Researcher: The target is a TIGR04076 family protein from Nostoc: MGTIKDIQNGDLKCYVTVVDEKGKLYEGVGATFEVCKPEKYVNKKVKMSYGLENVSDCQSSEPCGKTIEEWLITNIEIQE

The starting nanobody, numbered sequentially along its chain, is: EVQLVESGGGLVQAGGSLRLSCVASGITLSEFLTAWYRQPPGNERDWVATITEDGTYYADSVKGRFTVSRDNAKNTLYLQMNSLEPEDTATYYCWDFMHNIWGQGTLVTVSS

In silico complex, binder last:
Amino acid sequence: MGTIKDIQNGDLKCYVTVVDEKGKLYEGVGATFEVCKPEKYVNKKVKMSYGLENVSDCQSSEPCGKTIEEWLITNIEIQE
Amino acid sequence: EVQLVESGGGLVQAGGSLRLSCVASGITLSEFLTAWYRQPPGNERDWVATITEDGTYYADSVKGRFTVSRDNAKNTLYLQMNSLEPEDTATYYCWDFMHNIWGQGTLVTVSS
Repeated sequence: MGTIKDIQNGDLKCYVTVVDEKGKLYEGVGATFEVCKPEKYVNKKVKMSYGLENVSDCQSSEPCGKTIEEWLITNIEIQE
Repeated sequence: EVQLVESGGGLVQAGGSLRLSCVASGITLSEFLTAWYRQPPGNERDWVATITEDGTYYADSVKGRFTVSRDNAKNTLYLQMNSLEPEDTATYYCWDFMHNIWGQGTLVTVSS
């Protein structure tokens, strides 16, 4: 459980900044585009769920059709 | 300085076993999610195994042969690899989800 401080839409995935209950800051935590809703979640206390997702593994050139399985935040549940 | 350092790789015969270690320094390994990936020579990096607070998860290709574990007191992630096959030959990397950092890798070579 933690408080979301920022959500940024990236080229390949969404990036979340969160502070946990101990005050530790985590930047650049990967998330699916489905949860990429800063107006909904920023400054909210949340519980996050994780899953293994396919993410593009192309190096910012033309699409290569190749993906890598990567663990991402897949669901965010607002608490309170 | 923040680092993940893998060790325990080497040359092993098919059917053999190895145990890999990943020691974190400068950070505490996340209790939520840490993982092993591997990159076979000349190929893409593939997910191997993940440990979370709720359990362990494995790629189909290693299920039943590999066991991931974590010792939080030693800040160390482990991968026990049994019944090794030549296709397990790869550089093995550890990764921490919350810190989004990778280790340097340790090479495992499985000969027939």

Modeller: Every structure and binding outcome here comes from computation rather than experiment.

Researcher: Is the binder edit L33->W + T50->M + N100->G, spanning all three CDRs, favourable for binding?

Modeller: It is predicted to be unfavourable, so the starting design remains the parent. Binder L33 rests against target Y50 and W71, T50 packs and hydrogen-bonds with target W71, and N100 only grazes target G28. The variant has no reliable pose, so crowding by the two larger side chains is only a guess.

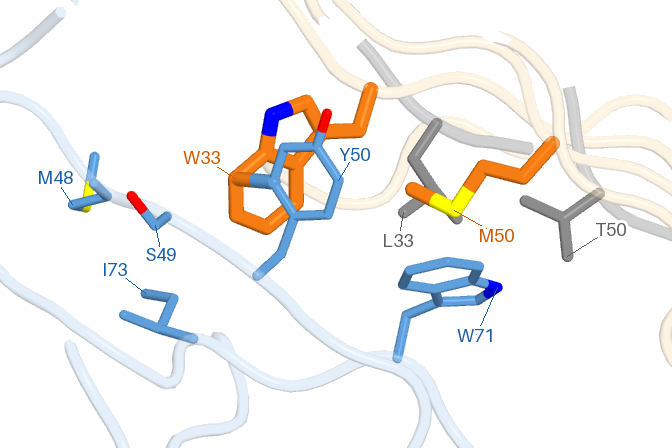
L33->W + T50->M near target Y50 and W71, with old side chains gray, new ones orange and target residues blue. Dashes in these pictures mark polar contacts in a single prediction; some don't hold up in repeat predictions, and the text doesn't count them.

Researcher: With L33->F + F97->L + N100->G, in CDR1 and CDR3, how does the binder compare with the parent?

Modeller: It is predicted to bind worse, and the parent stays. Binder F97 lies against target V29, Y50, W71, L72 and I73, a hydrophobic strand surface that leucine might cover less fully. Without a dependable pose, though, that cannot be separated from the other edits.

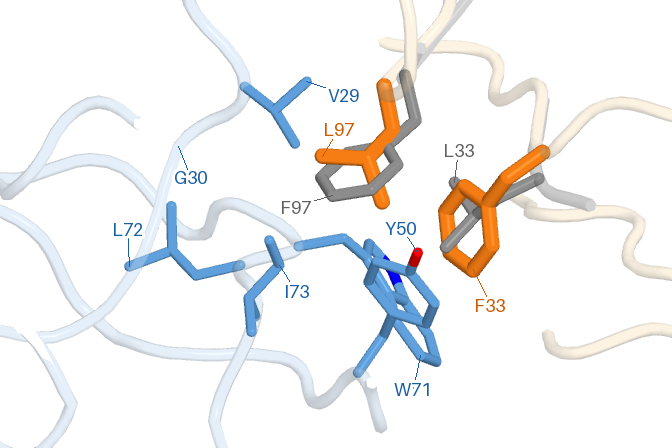
F97->L + L33->F with target V29, Y50, W71, L72 and I73.

Researcher: Would T28->D + E53->S + H99->G, one edit in each CDR, be a favourable change?

Modeller: Yes, the prediction is favourable, and this becomes the parent. Binder position 28, previously without a stable contact, forms a salt bridge to K22 in a target loop. S53 brushes target K47, while G99 gives up most of the histidine's contact with target Y26.

The pose shifts, bringing binder I27 against target Y26 and binder F32 against target D20, though binder E31 ends up near the like-charged target E21. The salt bridge plausibly helps, but no edit is tested alone.

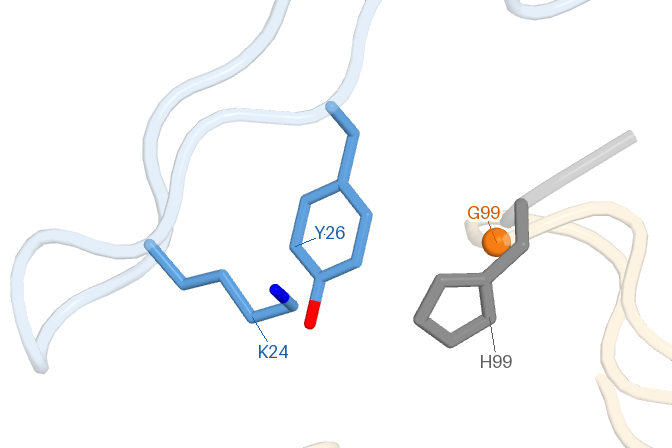
H99->G beside target K24 and Y26.

Researcher: Does D28->T + E31->D + D54->G, in CDR1 and CDR2, tighten or loosen the complex?

Modeller: It greatly loosens the modelled complex, so the parent is kept. Binder D28 and D54 lose their salt bridges to target K22 and K47, and position 31 loses its hydrogen bond to the target M1 backbone. Binder I27 also leaves target Y26, and binder M98 leaves target V18. Removing two acids that pair with lysines is a likely cost.

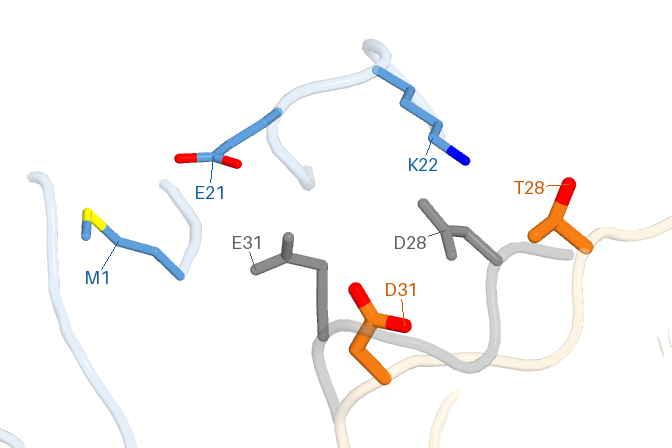
E31->D + D28->T near target M1, E21 and K22.

Researcher: Is I27->R + F32->N + L33->F, all in CDR1, favourable?

Modeller: It is strongly unfavourable in the prediction and is dropped. In the parent, I27 touches target Y26, F32 lies against target D20, Y26 and M48, and L33 meets target Y50 and W71. No trustworthy pose emerges, but making two hydrophobic contact residues polar could undermine that packing.

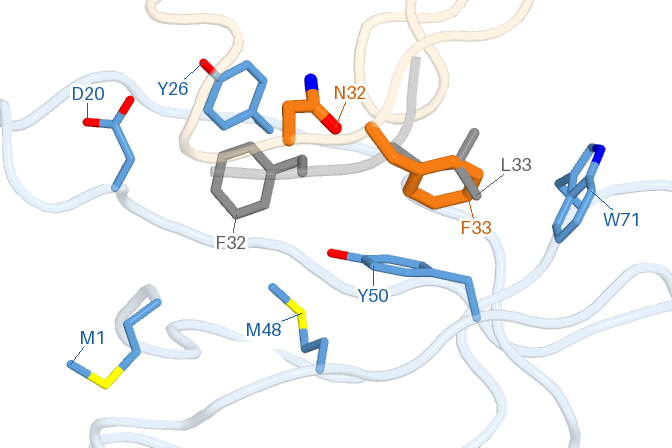
F32->N + L33->F laid onto the parent's pose, with target D20, Y26, M48, Y50 and W71.

Researcher: How does G26->L + L33->P, also in CDR1, compare with the parent?

Modeller: It is expected to bind far worse, and the parent stands. Binder G26 only skims target K24, whereas L33 packs against target Y50 and W71. The variant's placement is uncertain. Both removing glycine and adding proline restrict the backbone, which may distort the loop.

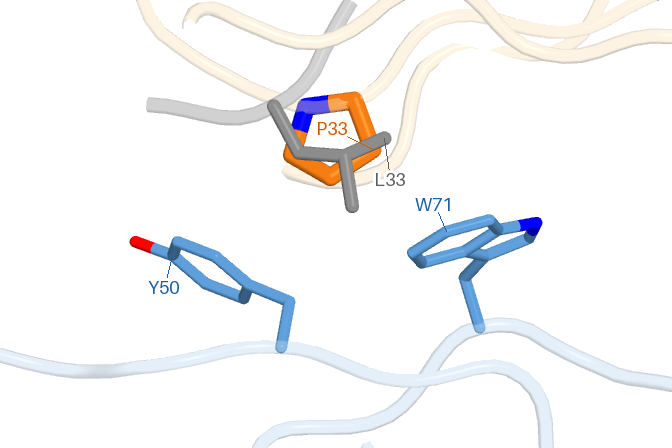
L33->P beside target Y50 and W71.

Researcher: Would E31->D + G55->D, in CDR1 and CDR2, be a favourable change?

Modeller: Yes, it is computed to be favourable and becomes the parent. The shorter binder D31 gives up the hydrogen bond to the target M1 backbone, but also escapes the nearby negative charge of target E21. Binder I27 gains contact with target K24, while position 55 has no lasting contact either way.

Reduced repulsion may contribute. E31->D also appears in step 4, which suggests the trouble there lies with the lost salt bridges.

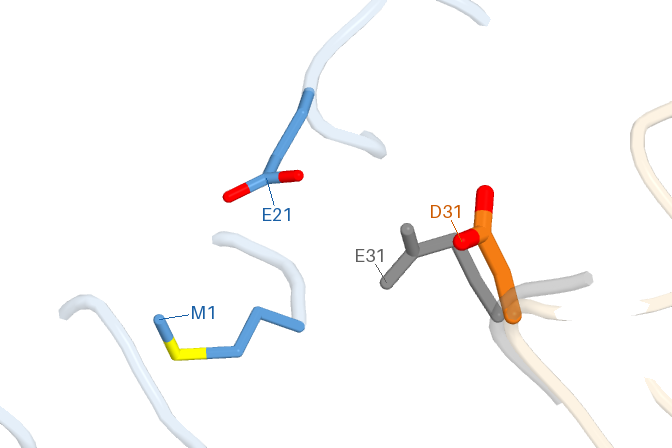
E31->D near target M1 and E21.

Researcher: Does F32->M + F97->I, in CDR1 and CDR3, tighten or loosen the complex?

Modeller: The model loosens it sharply, so neither edit is kept. Binder M32 loses the phenylalanine's contacts with target D20, Y26 and M48. I97 keeps target Y50 and W71 but loses V29, L72 and I73. The pose shifts, and new contacts, including backbone hydrogen bonds to target E69 and G28, do not compensate. Hydrophobicity alone seems insufficient to replace these two broad rings.

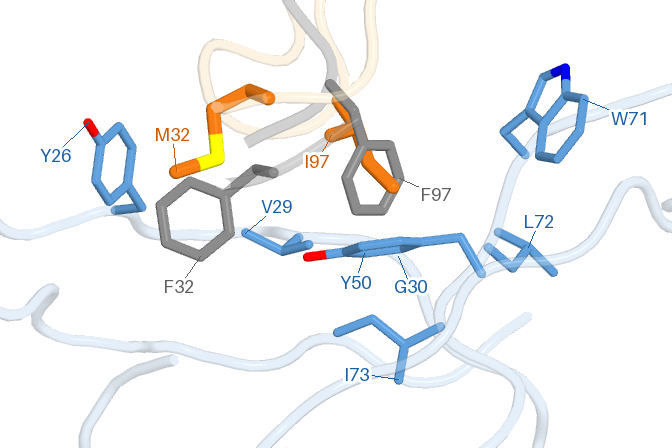
F97->I + F32->M with target Y26, V29, Y50, W71, L72 and I73.

Researcher: Is L29->F + T34->N, in CDR1, favourable?

Modeller: It is predicted to be favourable, and both edits enter the parent. Neither binder position holds a steady contact with the target before or after, so the contacts do not explain the gain. An effect on the loop's shape is possible.

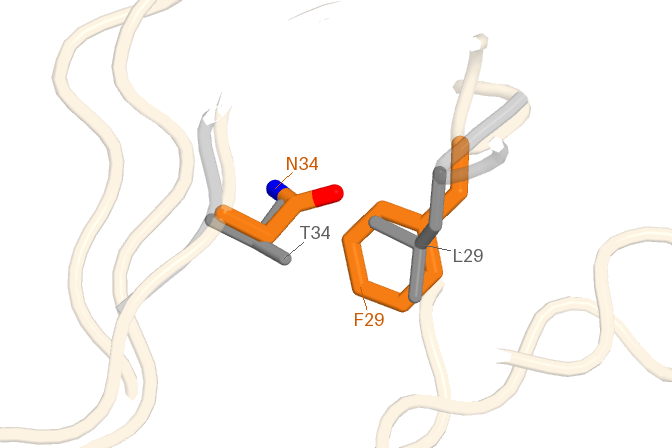
L29->F + T34->N, with no target residue close enough to be drawn.

Researcher: With N34->T + G99->R, in CDR1 and CDR3, how does the binder compare?

Modeller: It is predicted to bind much worse than the parent, which stays. Binder R99 packs against target Y26, which glycine only grazes, but brings positive charge close to target K24. Binder F32 gains target Y26, while I27 loses target K24 and M98 loses target V18. Repulsion and bulk could be responsible, although position 34, still out of contact, also reverts.

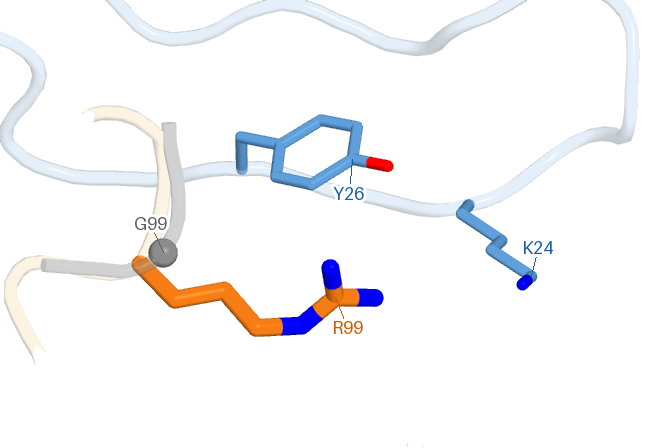
G99->R beside target K24 and Y26.

Researcher: Would F32->W + L33->F, in CDR1, be a favourable change?

Modeller: No, it is computed to be very unfavourable and is set aside. Binder F32 now sits against target M1, D20 and M48, with L33 on target Y50 and W71. Enlarging both neighbours may overfill the space, but there is no reliable pose to confirm it.

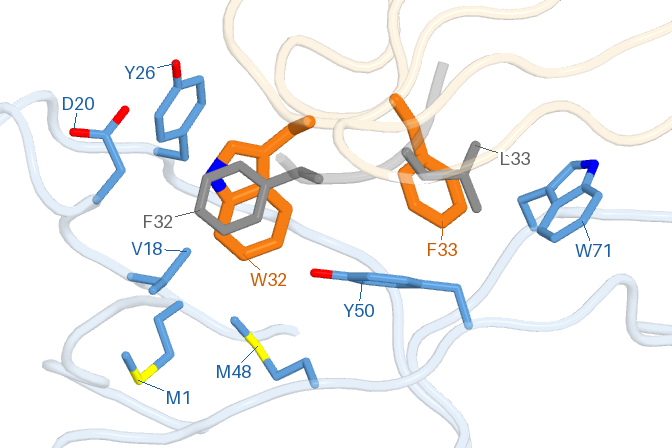
F32->W + L33->F with target M1, D20, M48, Y50 and W71.

Researcher: Does F32->V + D54->V, in CDR1 and CDR2, tighten or loosen the complex?

Modeller: It loosens the predicted complex considerably, leaving the parent in place. Binder V32 loses the ring's contacts with target M1, D20 and M48, presumably for lack of reach, and V54 cannot form a salt bridge with target K47. Packing against target K24, Y50 and V18 also diminishes, and binder framework E44 approaches the like-charged target D57.

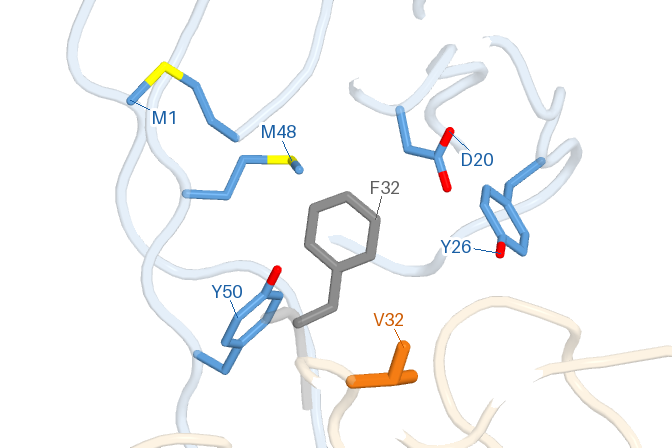
F32->V near target M1, D20, Y26 and M48.

Researcher: Is L33->Y + T52->E + D54->F, in CDR1 and CDR2, favourable?

Modeller: It is highly unfavourable in the model and is not carried forward. Binder L33 and T52 both touch target Y50, and D54 pairs with target K47. The variant cannot be placed with confidence. Extra bulk and charge beside that tyrosine could hurt, as could removing the lysine's partner.

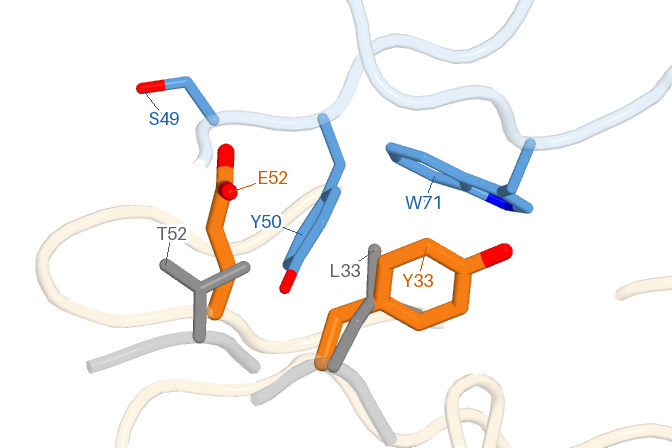
L33->Y + T52->E near target S49, Y50 and W71.

Researcher: How does F32->M + L33->V, in CDR1, compare with the parent?

Modeller: It is expected to bind far worse, so the parent holds. Binder M32 touches target Y26 instead of M1, D20 and M48. The shorter V33 keeps target Y50 but loses W71. Binder T52 and M98 also lose target Y50 and V18, respectively. Smaller side chains here seem to leave the surface underfilled.

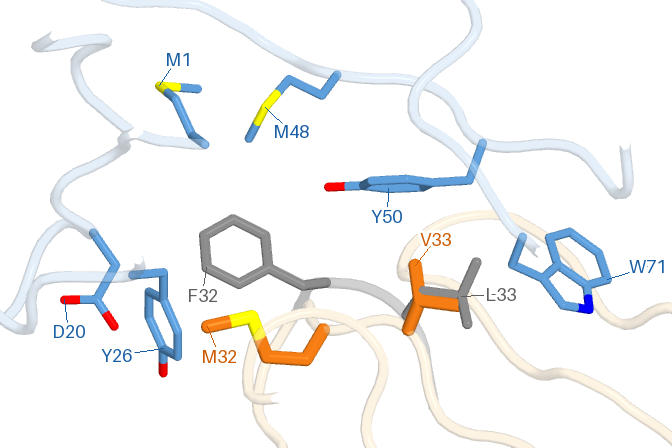
F32->M + L33->V with target M1, D20, Y26, M48, Y50 and W71.

Researcher: Would F32->Y + D54->E + F97->W, across the three CDRs, be a favourable change?

Modeller: No, the prediction is strongly unfavourable, and the parent is unchanged. Both binder phenylalanines pack against several target residues, and D54 pairs with target K47. Each edit keeps the aromatic or acidic character but adds size, so exact fit may matter. With no dependable pose, the cause remains open.

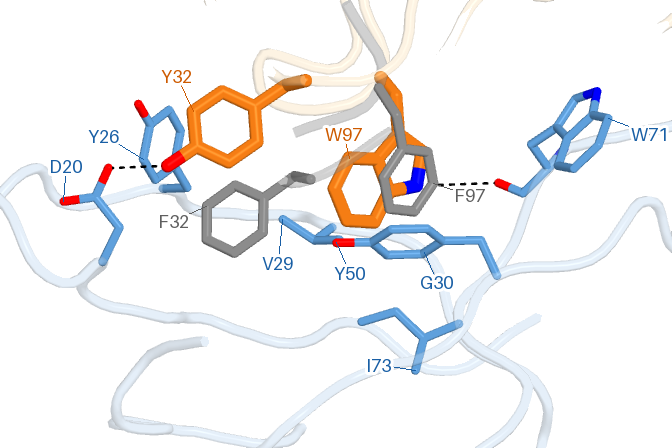
F97->W + F32->Y with target D20, Y26, V29, Y50, W71 and I73.

Researcher: Does I27->M + T50->I, in CDR1 and CDR2, tighten or loosen the complex?

Modeller: It tightens the modelled complex and becomes the parent. Binder M27 preserves the packing against target K24. I50 gives up threonine's hydrogen bond to target W71 but still packs against it, and a nonpolar side chain may suit that ring.

Binder D31 gains a hydrogen bond to the target M1 backbone and F32 picks up target Y26, while binder W47 loses target L52 and binder Y57 loses target W71. Neither edit can be credited alone.

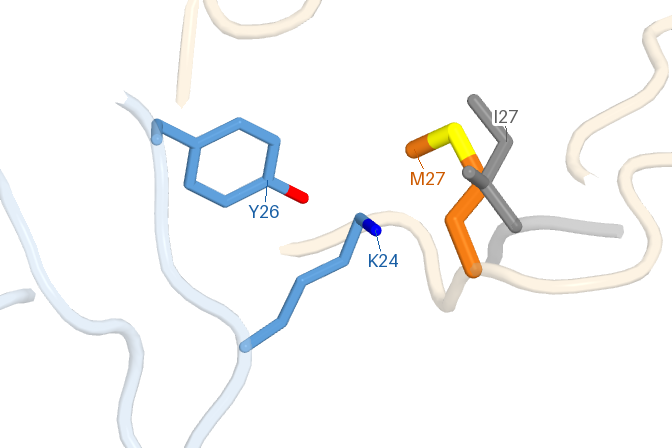
I27->M beside target K24 and Y26.

Researcher: Is F32->N + W95->Q, in CDR1 and CDR3, favourable?

Modeller: It is predicted to be very unfavourable and is discarded. Binder N32 hydrogen-bonds to target Y26 but gives up packing against M1, D20, Y26 and M48, and Q95 loses tryptophan's contact with target W71. Binder W47 regains target L52, but M27, D28 and D31 lose packing or hydrogen-bond contacts. One new hydrogen bond apparently cannot replace two aromatic surfaces.

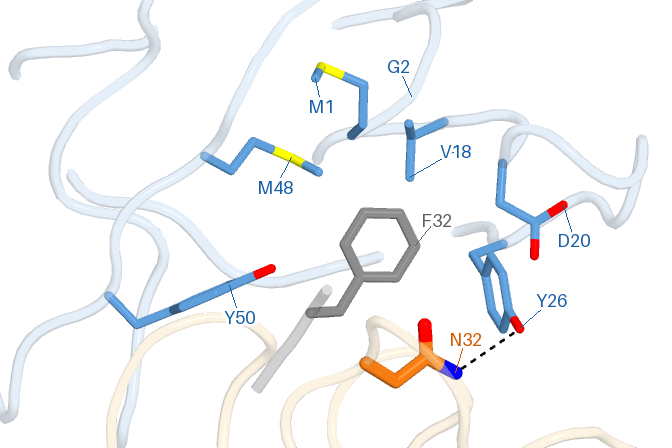
F32->N near target M1, D20, Y26 and M48.

Researcher: Which design is best overall?

Modeller: The parent from step 16, which carries the edits of steps 3, 7, 9 and 16. It has a confidently modelled interface and is predicted to bind far better than the start.

Its sequence is: EVQLVESGGGLVQAGGSLRLSCVASGMDFSDFLNAWYRQPPGNERDWVAIITSDDTYYADSVKGRFTVSRDNAKNTLYLQMNSLEPEDTATYYCWDFMGNIWGQGTLVTVSS

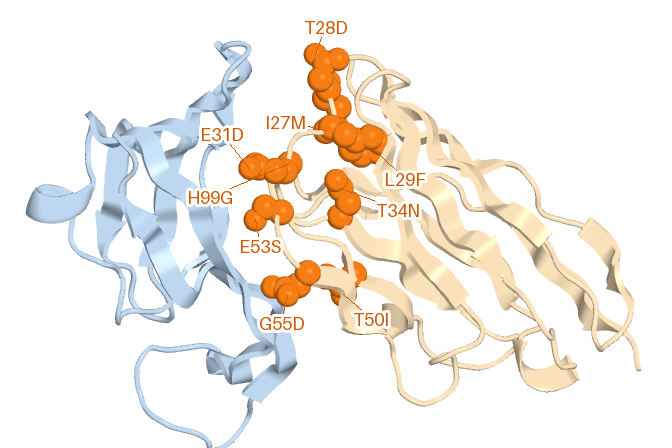
The whole final complex, with the target pale blue, the binder pale orange and side chains that differ from the start as orange spheres.

Researcher: What does this target want from a binder?

Modeller: The predictions favour well-fitted hydrophobic packing on its strands. Binder L33 and F97 cover target Y50 and W71, with F97 extending to V29, L72 and I73. Binder W47, I50 and W95 also meet target W71, and T52 meets target Y50. Binder F32 spans target M1, D20, Y26 and M48, while M98 covers target V18, Y26 and V29.

Around that packing, they favour acids facing lysines, with binder D28 at target K22 and D54 at target K47. Binder position 31 appears to suit a short acid near the target M1 backbone, and position 27 a nonpolar side chain against target K24.

They argue against removing those salt bridges, placing positive charge near target K24, or replacing binder F32, L33 or F97, where larger and smaller substitutes alike appear only in designs predicted to bind worse. Because the edits come in groups, these preferences remain inferences.